# Shaping an antibody against an interleukin-8-like protein

A lysine projects from a helix on the target, with an aspartate one turn along and a leucine just beyond. The target is an interleukin-8-like protein, or possibly one domain of it, from Elasmobranchii (sharks and rays), and the binder is an antibody Fv. All structures and binding changes here come from computation, with nothing measured in the laboratory.

Target sequence: MNSKITVTVIAFFILYLSPTQCTLTIRSRVEPRCQCINYVSEPINPCRMKDIEILPISPHCSQVEVIITLKDGTKVCVDPEASWVKPMIDRLLVQN

Starting design: VH: EVQLVESGGVLVKPGGSLKLSCAASGFKFDVLHMSWVRQTPEKRLEWVATIDHDGSYTYYTDDVKGRFTVSRDNARNNLFLQMSHLRSEDTGIYYCSRVYLGLTLDFWGRGTTLTVSS VL: DIQMTQSPTSLSVSVGETVTITCRISENINKRLAWYQQKEGKSPQLLVYAASNLEDGVPSRFSGSGSGTQYSLKINSLQSEDFGNYYCQHEKNMLLTFGGGTKVEIK

Computed backbone of the complex, before any changes:
């Protein structure tokens, strides 16, 4: 099994098989301007994440922004249309 | 599973008032914007109103400004559309819709029918 | 106001044919466009978002394309369950606009 397949499979398992071991919350907020300048393209292990913020389209920003706060306090922006991001958001939206 | 169930549509005379309700379940209601869309008897879809996830901002199509008010109760997972000064042009099926990223409507309710006629 | 023209208004086609529906917009909307399907007696359902991304569960015979001012929905090898109405939709400044619709019916 090559390293790309192994990494993808591990990330997929963490998202689908261990949601109760990783406390991760999702919320929305509206800001007076777009917040994101740079984006992280690589998948992030959900267990490194503390919370996810969706900044929906608003009169102040014509694009959706997804900001992840990592457990170390670092904030990163991710592409909401990335193949690993949408399934994660969808799963969190159905959680209590 | 995501469910959106509209209610309150009836026959109303022109100039009347009515409040539509939408009960939401199966997702974190307070994270997403919600919209009302109506479908005319001619099968045209018309966006009516959108409300932000926390109710802080509302947006309306020009035709309904000053007559319709969208609101939400996030504690009870309900969306509302208060309508007044109803006209025959308001006749149609009113859908409650969930707004996903990029203002696409990824789930639609089953609709409730409003008829405005004498 | 953004003008949005959806064509054709109706199509009469047979199962197995390829269908293309077009949506033209009066200004560049940078792929902020969605497609919806409404079967008879049902609510609309999202097919395509961001011009070309298929919603989960949508068959691969559907595809969206386009950029700038012109967008298309294509149905390859149309199936009997694909008959119904199709609508494009875009957003600008928090205002949503739908196309006039395309009725796809059996020939």
């Amino acid at each position: 099994m090559n390293s790309k397949i192994t990494v993808t499979v591990i990330a997929f398992f963490i998202l689908y098989l261990s949601p109760t071991q990783c406390t991760l919350t999702i919320r929305s907020r509206v800001e007076p301007r777009c917040q994101c300048i740079n984006y992280v393209s690589e998948p992030i292990n959900p267990c490194r994440m503390k919370d996810i913020e969706i900044l929906p389209i608003s009169p102040h920003c014509s694009q959706v922004e997804v900001i992840i706060t990592l457990k170390d306090g670092t904030k990163v922006c991710v592409d909401p249309e990335a193949s690993w991001v949408k399934p994660m958001i969808d799963r969190l939206l159905v959680q209590n | 599973e995501v469910q959106l169930v509209e209610s309150g549509g009836v026959l109303v005379k022109p100039g009347g008032s009515l409040k539509l309700s939408c009960a939401a379940s199966g997702f974190k209601f307070d994270v997403l914007h919600m919209s009302w869309v109506r479908q005319t008897p001619e099968k045209r879809l018309e966006w009516v109103a959108t409300i932000d996830h926390d109710g802080s901002y509302t947006y309306y199509t020009d035709d309904v400004k000053g007559r319709f008010t969208v609101s939400r109760d996030n504690a009870r997972n309900n969306l509302f559309l208060q309508m007044s000064h109803l006209r025959s042009e308001d006749t149609g099926i009113y859908y409650c819709s969930r707004v996903y990223l990029g203002l696409t409507l990824d789930f639609w309710g089953r609709g409730t029918t409003l008829t405005v006629s004498s | 106001d953004i003008q949005m023209t959806q064509s054709p208004t109706s199509l009469s086609v047979s199962v197995g044919e390829t269908v293309t529906i077009t949506c033209r917009i009066s200004e560049n909307i940078n792929k902020r466009l969605a497609w919806y399907q409404q079967k008879e007696g049902k609510s609309p359902q999202l097919l395509v978002y961001a011009a070309s991304n298929l919603e989960d569960g949508v068959p691969s015979r559907f595809s969206g394309s386009g950029s700038g001012t012109q967008y298309s929905l294509k149905i390859n090898s149309l199936q009997s369950e694909d008959f119904g109405n199709y609508y494009c939709q875009h957003e600008k400044n928090m205002l949503l606009t739908f196309g006039g619709g395309t009725k796809v019916e059996i020939k």

The prefixes H: and L: mark the antibody's heavy and light chains, each numbered sequentially, and target residues have no prefix. The site spans the helix (K86, D90, L93), a strand (I26 to V30) and loops around I57 and E81. Each design is built on the best design so far and compared with it.

## 1. H:L32E and H:Y100H

With H:L32E and H:Y100H, the predicted complex seems far more loosely bound. Originally, H:L32 in CDR-H1 rests against L93, while H:Y100 in CDR-H3 lies against K86 and L93 and hydrogen-bonds to D90. The variant cannot be placed reliably. A charge beside L93 and a shorter ring are both plausible causes.

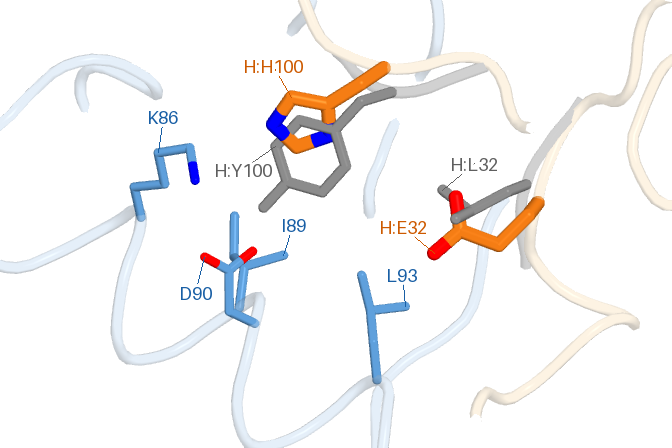
H:L32E and H:Y100H are laid onto the earlier pose near K86, D90 and L93, with old side chains gray, new ones orange and target residues blue. Here and below, any dashes link polar atoms that lie close in one sampled model; the text follows the consensus of the predictions, so the two can differ.

## 2. H:G26K, H:L32Y and H:Y59W

For H:G26K, H:L32Y and H:Y59W, the predicted binding outlook is strongly negative. Beforehand, H:G26 in CDR-H1 grazes V94, H:L32 meets L93, and H:Y59 in CDR-H2 meets P59. All three residues grow, so crowding is possible, but no dependable structure emerges to show where.

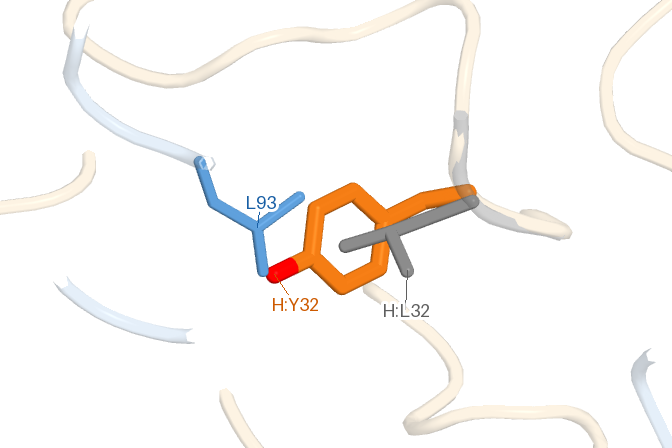
H:L32Y is laid onto the earlier pose beside L93.

## 3. H:Y59F

Following H:Y59F, predicted binding is essentially unaltered. Phenylalanine lies against P59 as tyrosine does, suggesting that the hydroxyl is dispensable. Nearby, H:H33 and H:Y57 gain hydrogen bonds while H:H53 loses one. The mutation is not kept.

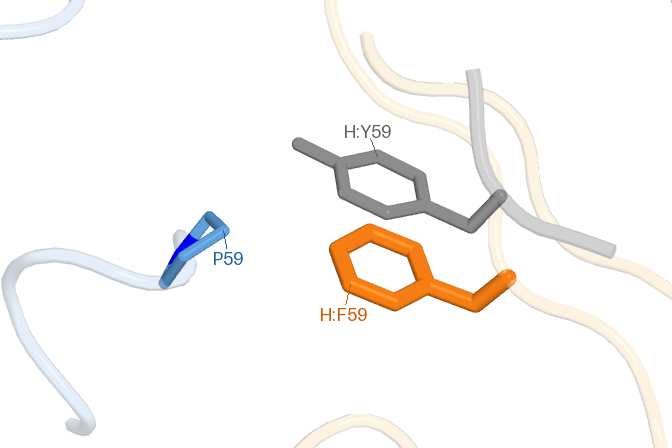
H:Y59F is shown beside P59.

## 4. H:Y100R

Predicted affinity after H:Y100R is reduced. Arginine forms a salt bridge with D90, but gives up the ring's packing against K86 and L93 and brings a positive charge close to K86. Repulsion and lost packing probably outweigh the new ion pair.

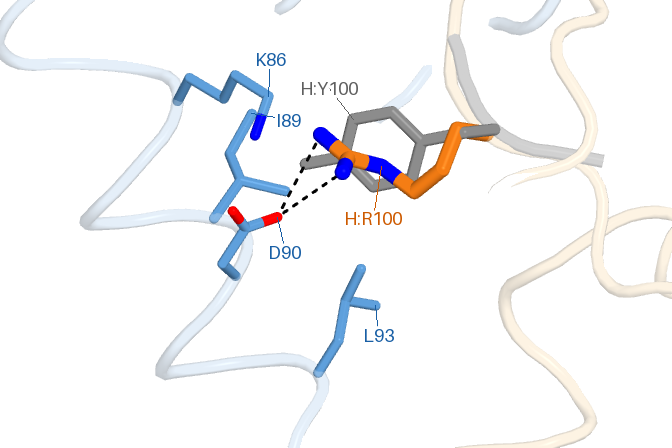
H:Y100R is shown among K86, I89, D90 and L93.

## 5. H:Y100N, L:R32L and L:M94N

With H:Y100N, L:R32L and L:M94N, the modelled complex seems much more loosely bound. The mutations remove the ring beside K86, an arginine in CDR-L1 that skims S62, and a methionine in CDR-L3 that covers I57, S58 and P59. Lost nonpolar surface may matter, although the new arrangement is too uncertain to tell.

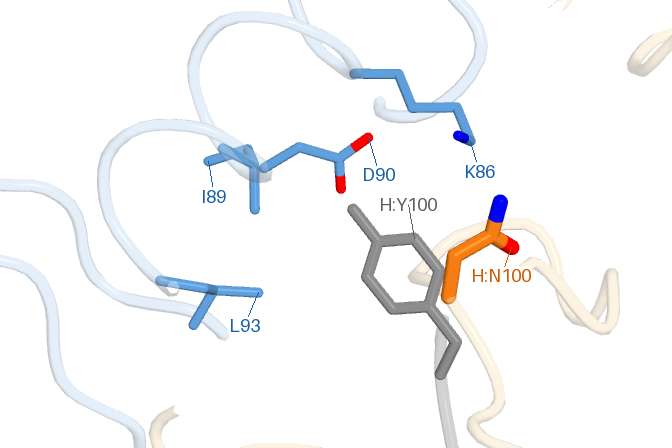
H:Y100N is shown with K86, I89, D90 and L93.

## 6. H:L32M and H:L103E

The computed binding outlook for H:L32M with H:L103E is negative. Methionine still reaches L93, and the glutamate in CDR-H3 still meets I57, though a carboxylate is presumably a poorer partner for isoleucine than leucine is. H:Y100 also loses D90 and L93, while H:R98 pairs with D90 and approaches the like charge of K86. Neither mutation can be singled out.

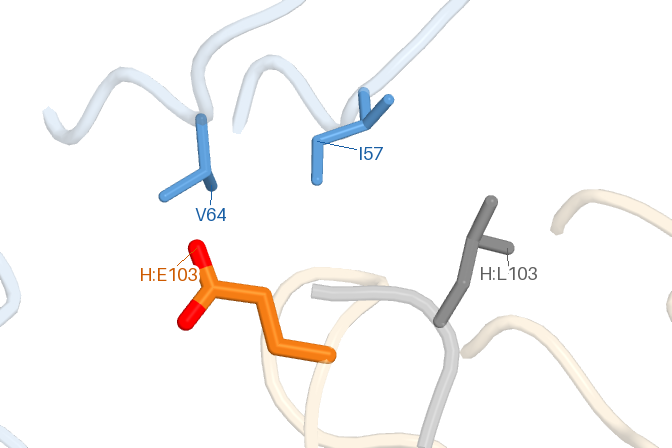
H:L103E is shown near I57 and V64.

## 7. H:L32Y and H:L101I

Following H:L32Y and H:L101I, predicted binding is greatly reduced. The original leucines contact nonpolar residues: H:L32 meets L93, and H:L101 in CDR-H3 meets I54 and V64. A larger ring or a branch nearer the backbone could spoil these fits, but the variant has no trustworthy placement.

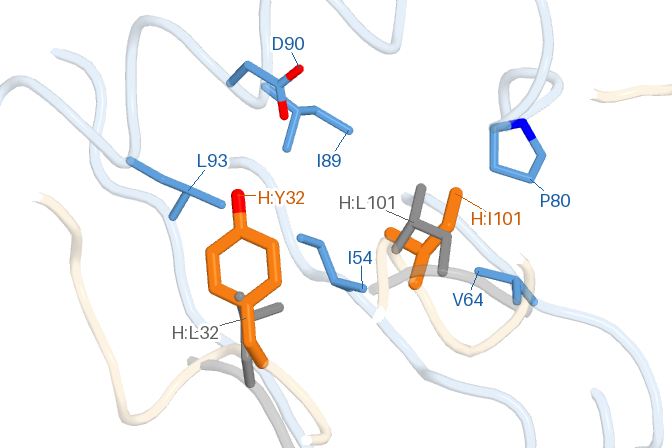
H:L32Y and H:L101I are shown with I54, V64 and L93.

## 8. H:L32F and L:D56G

Expected affinity after H:L32F and L:D56G is sharply reduced. Removing L:D56 from CDR-L2 should relieve repulsion with D90, yet the complex is not modelled with confidence. Every aromatic tried at H:32 accompanies a large loss, hinting at limited room beside L93, though other mutations are always present. The starting design remains the best design so far.

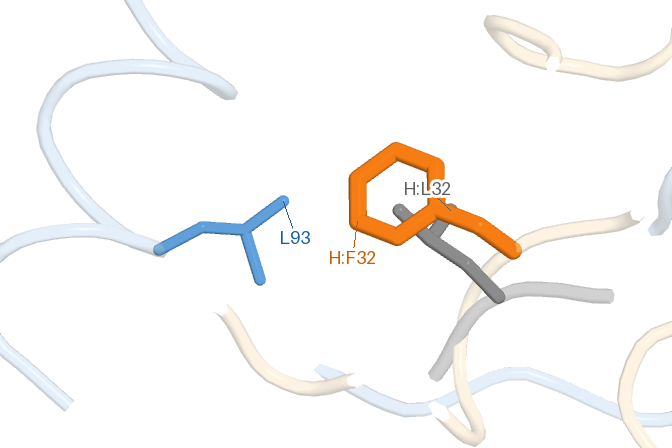
H:L32F is shown beside L93.

## 9. H:T104Y

With H:T104Y, the predicted complex seems more tightly bound. Threonine at this CDR-H3 position makes no lasting contact, whereas tyrosine lies against E81 and hydrogen-bonds to it. Its length and hydroxyl apparently suit this acidic loop residue. H:Y57 also gains P59 and H60. H:L101 leaves I54 and H:Y100 leaves D90 and L93, so those contacts appear expendable. This becomes the best design so far.

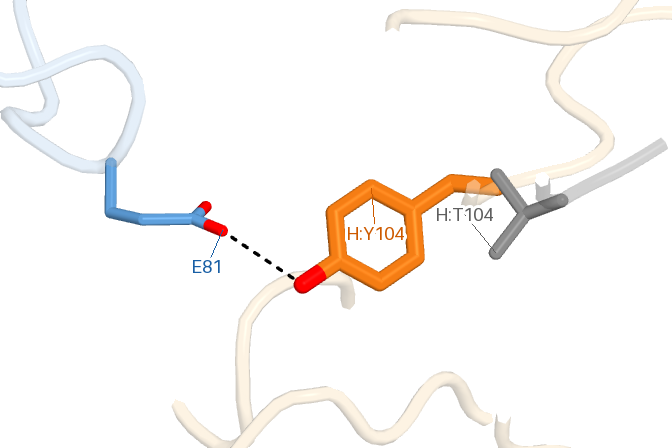
H:T104Y is shown beside E81.

## 10. H:H33W, L:R32N and L:M94G

For H:H33W, L:R32N and L:M94G, the predicted binding outlook is neutral. Tryptophan in CDR-H1 extends the histidine's contact with P56 to I57. Meanwhile, L:32 loses its hydrogen bond to the S62 backbone, and L:94 lets go of I57 and S58. Gains and losses may cancel, and none of the mutations is kept.

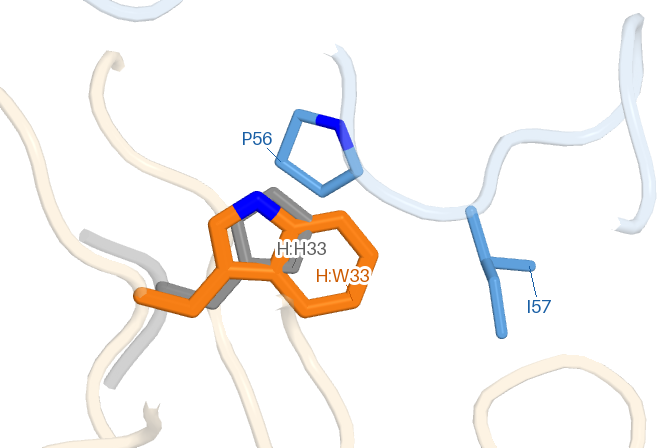
H:H33W is shown with P56 and I57.

## 11. H:Y104I and L:N53T

Following H:Y104I and L:N53T, computed binding is greatly reduced. Isoleucine loses the tyrosine's packing and hydrogen bond with E81. In CDR-L2, threonine only brushes E81, where asparagine bonds to its backbone. Both mutations withdraw from the same residue, which supports E81 as an anchor without separating their effects.

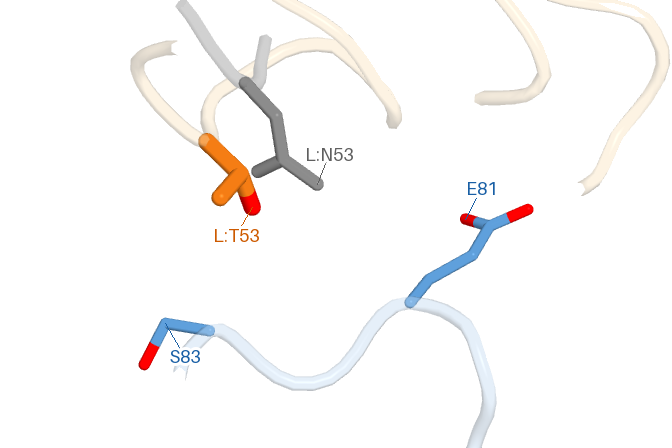
L:N53T is shown near E81 and S83.

## 12. H:V31A, H:H53A and L:D56P

Predicted affinity after H:V31A, H:H53A and L:D56P is reduced. H:V31 in CDR-H1 contacts R27 and L93 and makes a backbone hydrogen bond with S28, while H:H53 in CDR-H2 covers S28 and R29. The alanines make only glancing contact, probably leaving the strand poorly covered. L:56 stays peripheral, near P87.

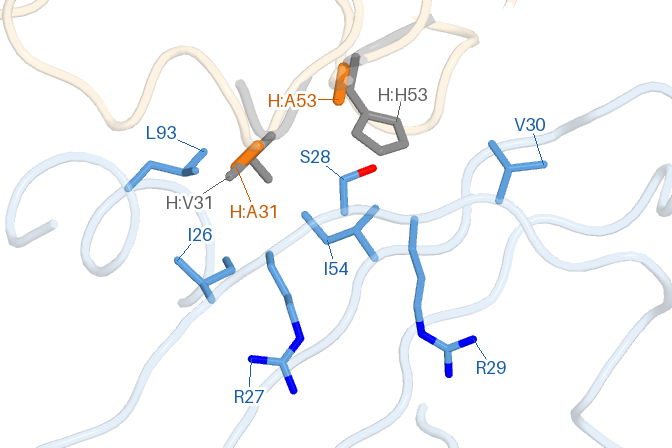
H:V31A and H:H53A are shown with R27, S28, R29 and L93.

## 13. H:D52N and L:M94L

With H:D52N and L:M94L, the modelled complex seems more tightly bound. Leucine keeps the methionine's contacts with I57 and S58 and adds P59, perhaps fitting this largely nonpolar loop better. H:52 in CDR-H2 loses its charge but still only grazes V30, so contacts do not reveal its contribution. H:V31 and H:Y57 also gain packing on the strand. Both mutations are carried forward.

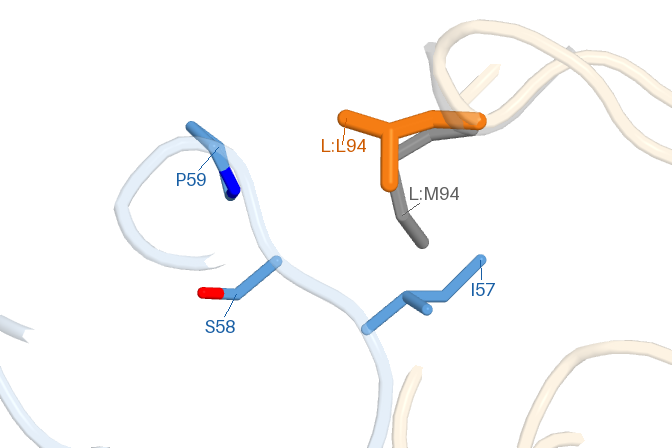
L:M94L is shown with I57, S58 and P59.

## 14. H:Y100S, H:L101M and L:N53M

The predicted binding outlook for H:Y100S, H:L101M and L:N53M is strongly negative. Serine gives up the tyrosine's packing against K86 and I89. H:M101 spreads beyond V64 and P80 to I54, K86 and I89, while L:M53 keeps S83 but loses the bond to the E81 backbone. The wider nonpolar contact apparently cannot make up for the missing ring and hydrogen bond.

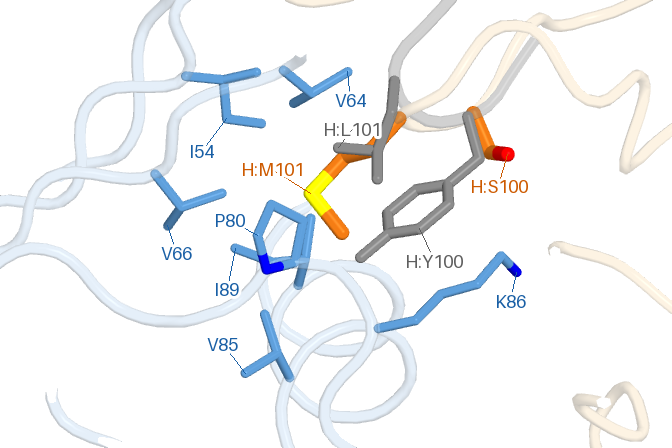
H:Y100S and H:L101M are shown with V64, P80, K86 and I89.

## 15. H:F27L

Following H:F27L, predicted binding is about the same. The CDR-H1 phenylalanine rests against L93, whereas leucine only skims L93, V94 and Q95. A new backbone hydrogen bond between H:G26 and Q95 may compensate. The mutation is set aside.

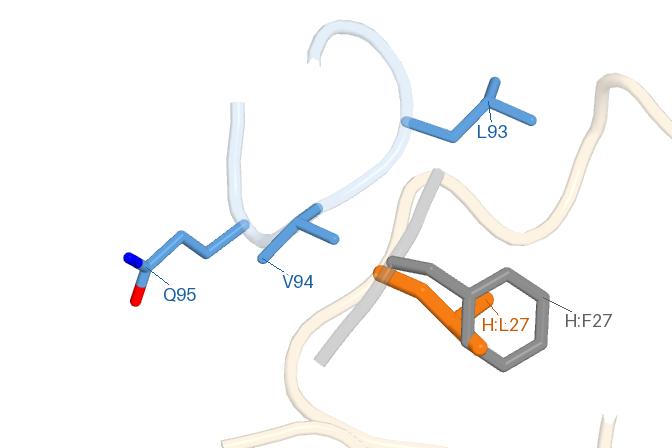
H:F27L is shown near L93, V94 and Q95.

## 16. H:G26A

Computed affinity after H:G26A is essentially unchanged. Alanine, like glycine, has only marginal contact with V94, so the added methyl group seems to find little to bury. Glycine stays.

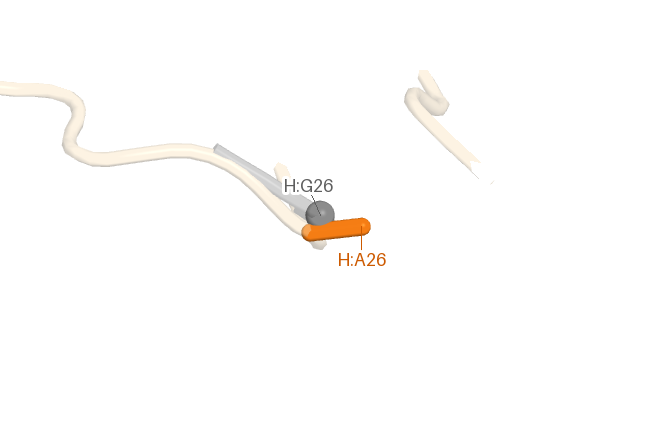
H:G26A is shown with no target residue close enough to be drawn.

## 17. H:V31F, H:H53N and H:Y59W

With H:V31F, H:H53N and H:Y59W, the predicted complex seems more tightly bound. Phenylalanine retains I26, R27 and L93 and trades the backbone hydrogen bond with S28 for packing. Asparagine hydrogen-bonds to S28 and meets P56, where histidine bonds to the S28 backbone and touches R29. Tryptophan settles against I57, which tyrosine by now only brushes, and H:H33 and H:N52 gain bonds to the I57 backbone.

Fuller coverage of strand and loop probably explains the gain, although the mutations share the credit. H:Y59W also appears in design 2, which shows how little a combination says about any one member. All three are kept.

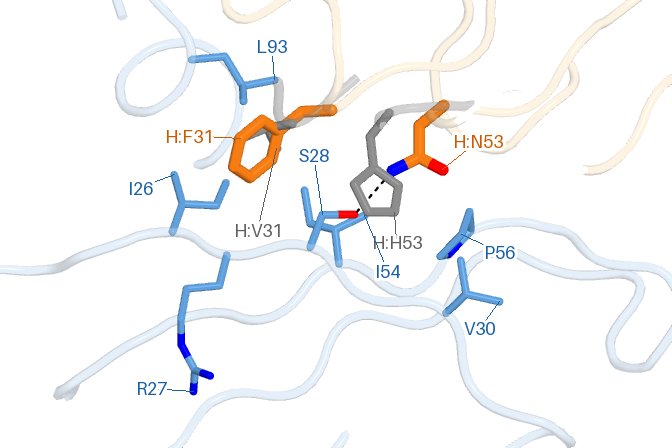
H:V31F and H:H53N are shown with I26, R27, S28, P56 and L93.

## 18. H:G26A, H:L103R and L:E55N

For H:G26A, H:L103R and L:E55N, the predicted binding outlook is neutral. Alanine preserves the backbone bond to Q95. H:103, by now out of steady contact, gains a salt bridge with E81, but L:R32 loses its own. In CDR-L2, L:N55 exchanges a salt bridge with K86 for a hydrogen bond and removes a like charge near D90. These trades seem to balance, and the mutations are not kept.

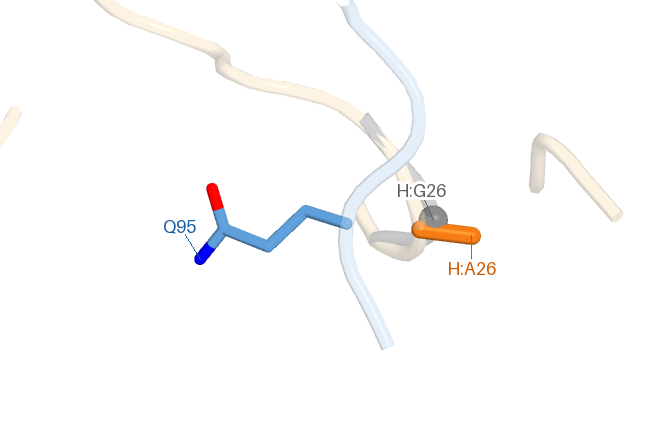
H:G26A is shown beside Q95.

## The resulting antibody

Design 17 is the best overall, carrying H:V31F, H:D52N, H:H53N, H:Y59W, H:T104Y and L:M94L. Its interface is modelled with confidence, and its predicted binding is far better than that of the starting design.

Final design: VH: EVQLVESGGVLVKPGGSLKLSCAASGFKFDFLHMSWVRQTPEKRLEWVATINNDGSYTWYTDDVKGRFTVSRDNARNNLFLQMSHLRSEDTGIYYCSRVYLGLYLDFWGRGTTLTVSS VL: DIQMTQSPTSLSVSVGETVTITCRISENINKRLAWYQQKEGKSPQLLVYAASNLEDGVPSRFSGSGSGTQYSLKINSLQSEDFGNYYCQHEKNLLLTFGGGTKVEIK

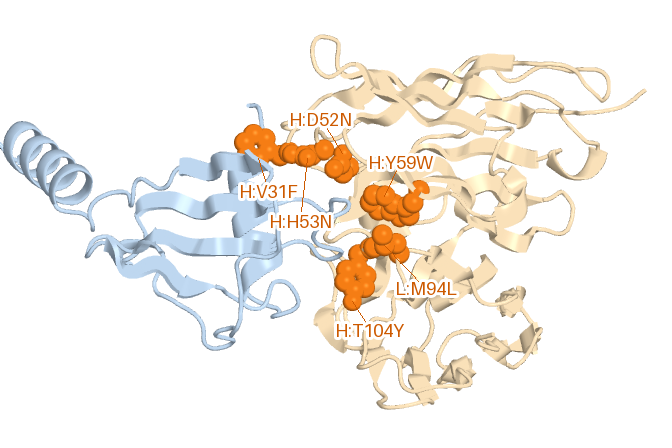
The final complex is shown with the target pale blue, the binder pale orange and side chains that differ from the start as orange spheres.

## What this target wants from a binder

At E81, the predictions favor tyrosine at H:104, the only improvement traced to a single mutation, supported by a backbone hydrogen bond from L:N53 and a salt bridge from L:R32. At K86, they favor aromatic packing from H:Y100 and L:Y49, with the acids H:D106 and L:E55 alongside and H:R98 pairing with D90.

The nonpolar patches appear to suit leucine at H:32 against L93, phenylalanine at H:31 across the strand, and leucine at H:101 against V64 and P80. Around I57, the favored arrangement combines packing from H:Y57, H:W59 and L:L94 with backbone hydrogen bonds from H:H33 and H:N52, while H:N53 bonds to S28.

The predictions argue most directly against arginine at H:100, beside K86. On weaker evidence from combined mutations, they also disfavor smaller residues at H:100, aromatic or acidic residues at H:32, alanines at H:31 and H:53, and substitutions that give up the hydrogen bonds to E81.